# Side-chain swaps in a nanobody against a bacterial SMI1/KNR4 family protein

Target, an SMI1/KNR4 family protein: MMYKLIEPEVAGSLGEETELDNSVFPPYVKKLHYEFDGWLGDDILESFPCYIVTDCLRKDLENNKFTGISFNDVTVSKSETFLDIYPNRELPKFYWLKVGGESFKDDFFITKENILAISEKVNLVLQKHNFNNADIEDLQD

Starting nanobody, numbered sequentially along the chain: QVQLQESGGGLVQAGGSLRLSCAVSGIIFSKSVLYWYRQAPGKQRELVAIIFSKGGTLYADSAKGRFTISRDNTKNTVYLQMDNLKPEDTAVYYCNALFLTDSYWGQGTQVTVSS

All structures and binding outcomes here are computed predictions, not measurements.

## Candidate 1

Phenylalanine in place of Ile28, in CDR1, is predicted to reduce affinity compared with the starting design, which is the current lead. The ring keeps isoleucine's contact with target Phe48 and also reaches target Asn114. The contacts do not explain the loss, and Ile28 stays.

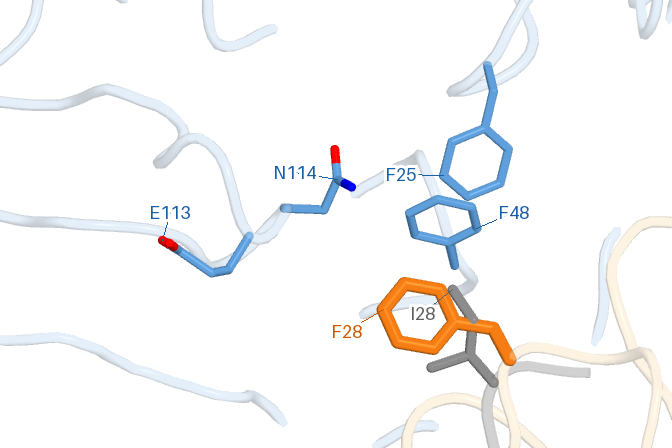
Phenylalanine in place of Ile28 near target Phe48 and Asn114, with the old side chain gray, the new one orange and target residues blue. In every panel, a dashed line is a polar contact in that particular model; a bond that most other predictions lack is treated as absent in the text.

## Candidate 2

With arginine in place of Leu58 (CDR2) and tyrosine in place of Leu98 (CDR3), predicted recognition is poorer. Arg58 still lies against target Ile85 and Tyr86 and adds a hydrogen bond to the latter. Tyr98, like leucine, touches target Ser13. No lost contact singles out either swap, and both are dropped.

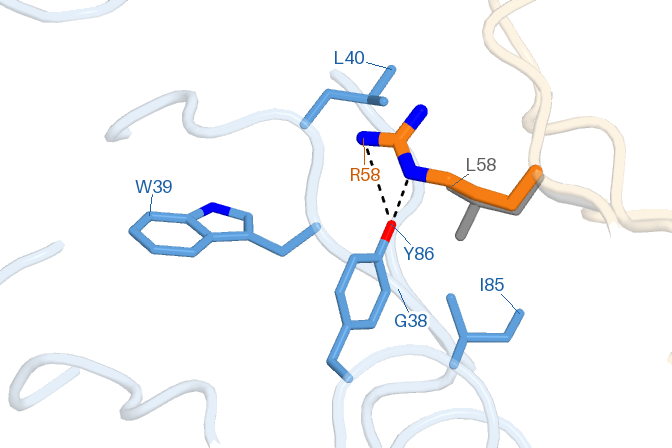
Arginine in place of Leu58, beside target Ile85 and Tyr86.

## Candidate 3

Histidine in place of Tyr35 (CDR1), methionine in place of Lys54 and isoleucine in place of Gly56 (both CDR2) are together predicted to be detrimental. The shorter His35 loses the hydrogen bond to target Asp37. Uncharged Met54 still touches target Glu7 but gives up the salt bridges to Glu7 and Asp135. Ile56 rests on target Leu40, which glycine only grazes. The lost polar bonds may outweigh this new packing, though no swap can be blamed individually. None is kept.

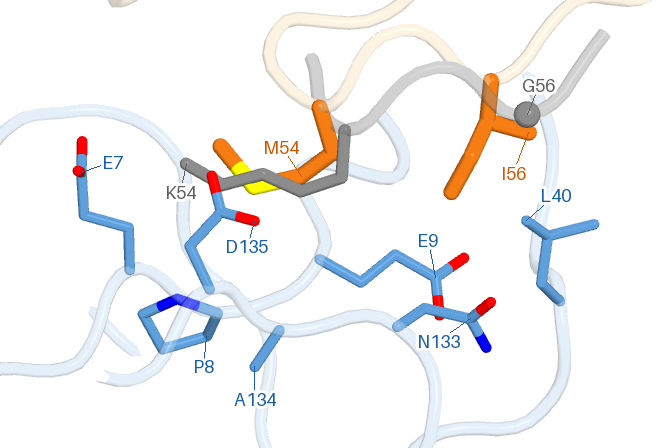
Methionine in place of Lys54 and isoleucine in place of Gly56, near target Glu7, Leu40 and Asp135.

## Candidate 4

The binder with lysine in place of Ile50 and arginine in place of Lys54, both in CDR2, is expected to fall far short of the current lead. No reliable complex emerges, so its contacts are unknown. Ile50 normally sits against target Thr81 and Ile85, where burying a charge could be costly. The lead is unchanged.

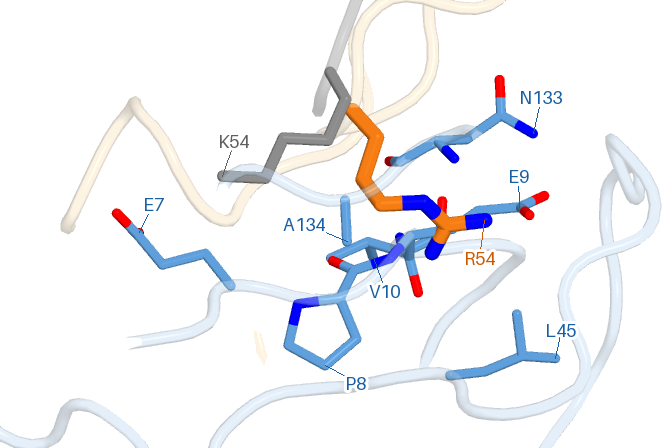
Arginine in place of Lys54, overlaid on the earlier design's pose near target Glu7 and Asn133.

## Candidate 5

Versus the current lead, leucine in place of both Ser53 (CDR2) and Thr101 (CDR3) is predicted to bind far worse. In the lead, Ser53 hydrogen-bonds to the backbone of target Val10, and Thr101 touches target Leu14 and Thr18. Leucine cannot make a side-chain hydrogen bond, which may matter at position 53, but the pose is too uncertain to tell. Both swaps are discarded.

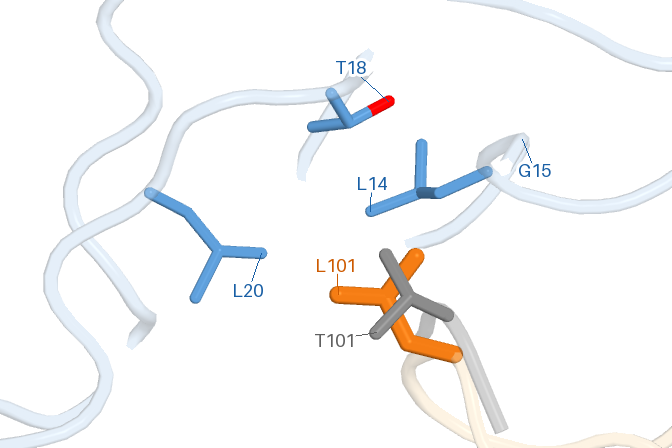
Leucine in place of Thr101, near target Leu14 and Thr18.

## Candidate 6

Arginine in place of Leu100, in CDR3, lowers predicted affinity. The main-chain hydrogen bond to target Leu14 survives, as do contacts with target Pro27 and Phe48. Arginine adds a hydrogen bond to target Asn22 but no longer packs against Leu14. This largely nonpolar patch probably suits a hydrophobic side chain better, and Leu100 stays.

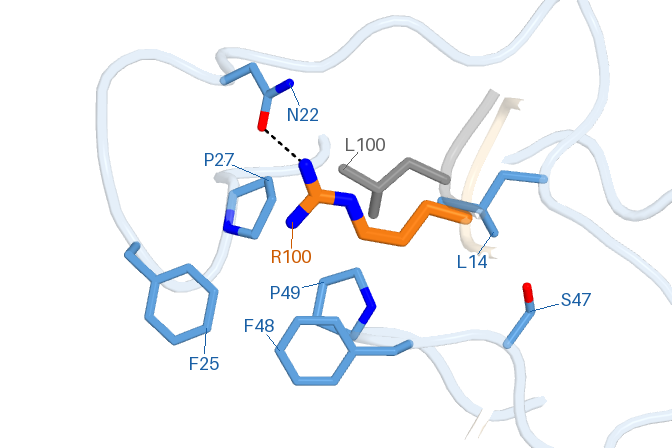
Arginine in place of Leu100, among target Leu14, Asn22, Pro27 and Phe48.

## Candidate 7

With glutamine in place of Leu98, modelled recognition is intact. Glutamine keeps the contact with target Ser13 and adds a hydrogen bond to it. That bond may merely repay the cost of taking the amide out of water. The current lead keeps leucine.

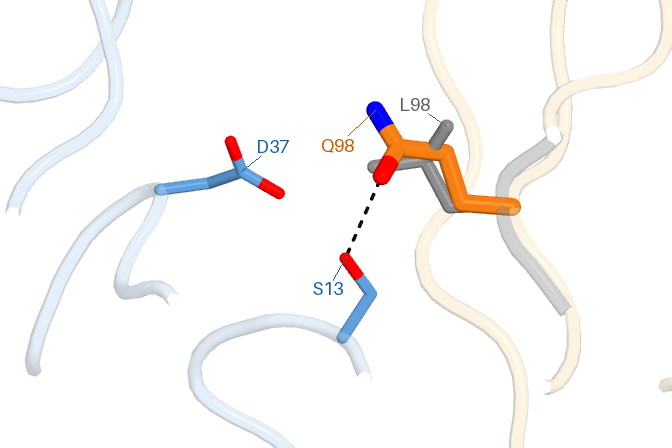
Glutamine in place of Leu98, beside target Ser13.

## Candidate 8

Arginine in place of Lys54, this time alone, is computed to be inconsequential. It preserves the positive charge, the salt bridges to target Glu7 and Asp135, and the contact with target Asn133. This points to Lys50 as the likelier problem in candidate 4. The swap is not adopted.

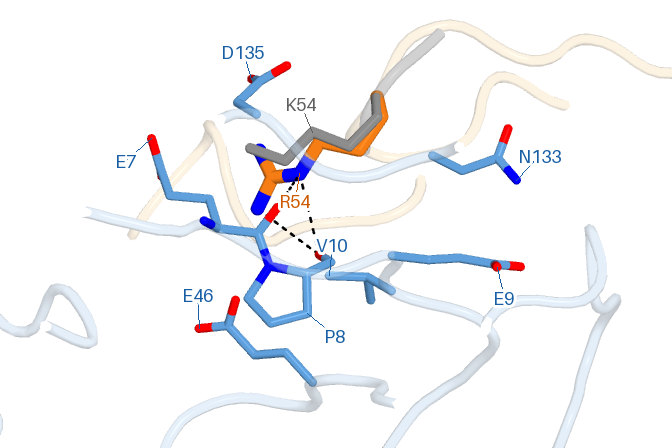
Arginine in place of Lys54, with target Glu7, Asn133 and Asp135.

## Candidate 9

The binder with threonine in place of Tyr35, phenylalanine in place of Ser53 and glutamine in place of Leu58 is predicted to underperform the current lead by a wide margin. It has no dependable pose. Threonine may be too short to reach target Asp37, and phenylalanine cannot reproduce serine's bond to the target backbone. The causes cannot be separated, and all three swaps are dropped.

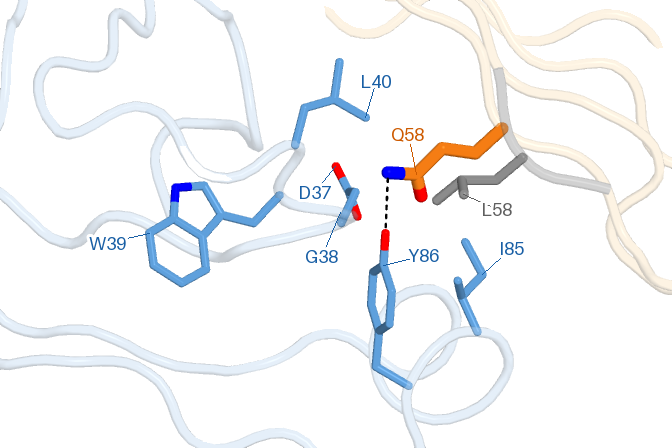
Glutamine in place of Leu58, near target Ile85 and Tyr86.

## Candidate 10

Valine in place of Lys54, with glutamate in place of Leu58, is predicted to bind better than the current lead. Val54 touches only target Asn133, so lysine's salt bridges appear dispensable in this combination. Glu58 retains the packing against target Ile85 and Tyr86 and hydrogen-bonds to Tyr86. Arg58 makes such a bond too, so that bond alone is an incomplete explanation. Both swaps enter the new lead.

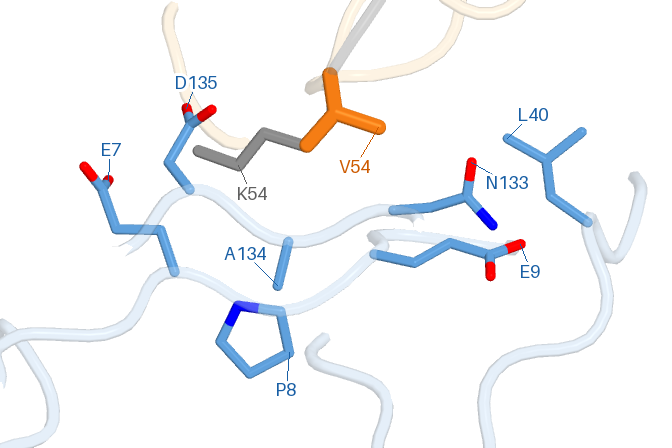
Valine in place of Lys54, near target Glu7, Asn133 and Asp135.

## Candidate 11

Lysine in place of Tyr35 is predicted to enhance affinity. The hydrogen bond to target Asp37 becomes a salt bridge, and lysine also touches and hydrogen-bonds to target Thr81. A long, positively charged side chain seems well matched to this aspartate. Lys35 is carried forward.

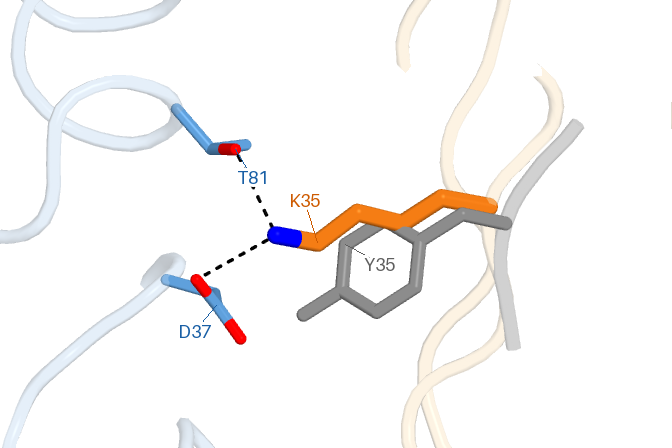
Lysine in place of Tyr35, with target Asp37 and Thr81.

## Candidate 12

With tyrosine in place of Phe52 (CDR2), arginine in place of Ser53 and phenylalanine in place of Leu100, predicted recognition is better. Tyr52 adds a hydrogen bond to the backbone of target Asp37 and lies against Gly38 and Leu40. Arg53 bonds to the target backbone at Pro8 instead of Val10, so size alone is unlikely to rule out a residue here.

Phe100 keeps leucine's main-chain bond and its contacts with target Pro27 and Phe48, while adding Leu14, Leu20, Asn22 and Pro49. Binder Lys35 no longer packs against target Thr81. Any of the three swaps could contribute to the gain, and all join the lead.

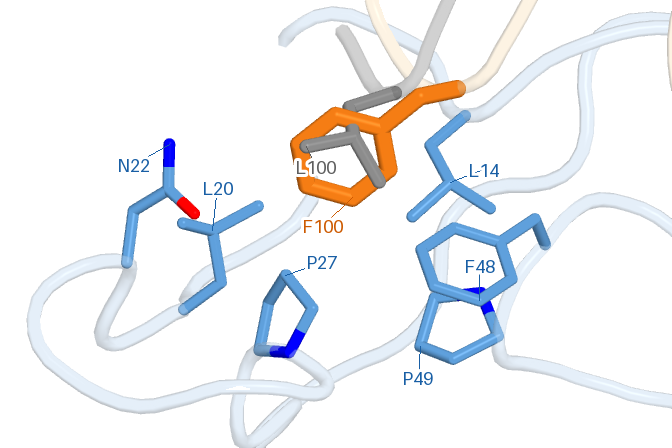
Phenylalanine in place of Leu100, among target Leu14, Leu20, Pro27, Phe48 and Pro49.

## Candidate 13

Aspartate in place of Ile28 is predicted to be beneficial. It gives up the contact with target Phe48 and finds no stable partner, so the contacts do not explain the gain. Together with candidate 1, this suggests that position 28 does better as a polar, exposed residue. Asp28 is kept.

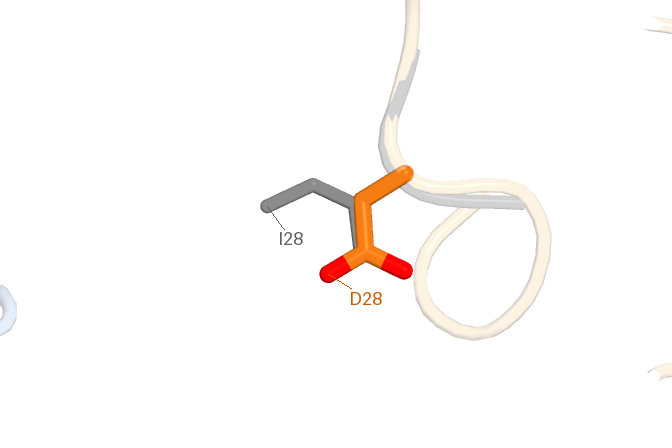
Aspartate in place of Ile28, with the old binder overlaid on the new pose and no target residue close enough to draw.

## Candidate 14

The binder with isoleucine in place of Glu58 is expected to bind far more weakly than the current lead. Both residues touch target Gly38, Leu40, Ile85 and Tyr86, but only glutamate hydrogen-bonds to Tyr86 and, in this lead, to the backbone of target Trp39. Binder Leu47 and Ile50 also lose contact with target Asp84 and Ile85, respectively. The carboxylate probably anchors this side of the interface, and Glu58 stays.

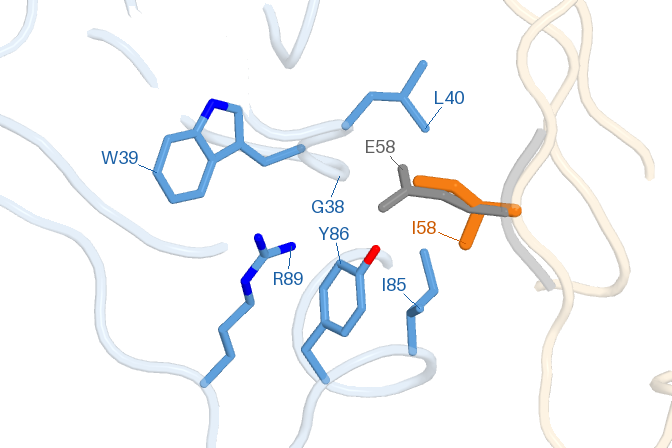
Isoleucine in place of Glu58, among target Trp39, Leu40, Ile85 and Tyr86.

## Candidate 15

Versus the current lead, arginine in place of Lys35 is predicted to bind about equally well. Each lies against target Asp37 and forms a salt bridge with it, suggesting that charge and reach matter more than the particular end group. Lys35 remains.

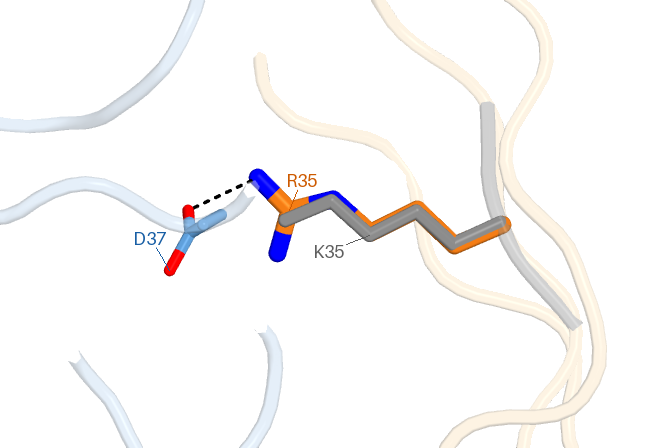
Arginine in place of Lys35, beside target Asp37.

## What the target wants

The best design is candidate 13, which has a confidently modelled interface and is predicted to bind far better than the start. It carries Asp28, Lys35, Tyr52, Arg53, Val54, Glu58 and Phe100.

Final sequence: QVQLQESGGGLVQAGGSLRLSCAVSGIDFSKSVLKWYRQAPGKQRELVAIIYRVGGTEYADSAKGRFTISRDNTKNTVYLQMDNLKPEDTAVYYCNALFFTDSYWGQGTQVTVSS

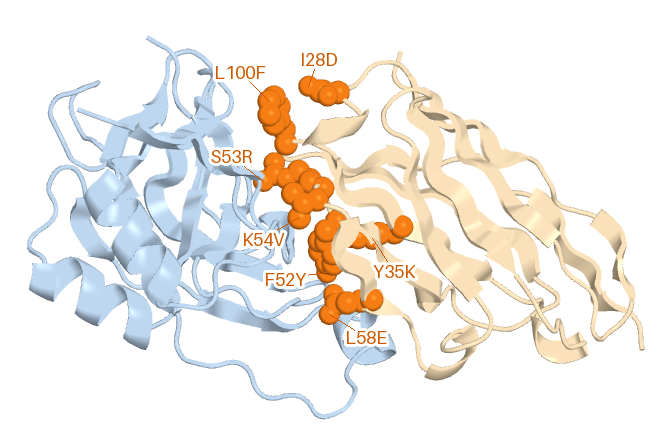
The final complex, with the target pale blue, the binder pale orange and side chains that differ from the start as orange spheres.

The predictions most clearly favor glutamate at binder position 58, bonding to target Trp39 and Tyr86, and lysine or arginine at 35, pairing with target Asp37. In the final model, binder Lys31 and Arg53 form salt bridges with target Glu7, and Arg53 also pairs with Glu46.

Nonpolar packing surrounds these bonds. Binder Leu47 and Ile50 cover target Ile85, Tyr52 meets target Val10 and Leu40, and Phe100 now rests on target Phe25 and Phe48. The residues at 52, 53 and 100 are supported only as a set. Position 54 needs no charge alongside Glu58, and position 98 accepts leucine or glutamine.

The predictions disfavor isoleucine at 58, arginine at 100 and phenylalanine at 28, where aspartate does best. With less certainty, because these swaps come only in combinations, they also argue against a charge at 50, a short side chain at 35 and a purely hydrophobic one at 53.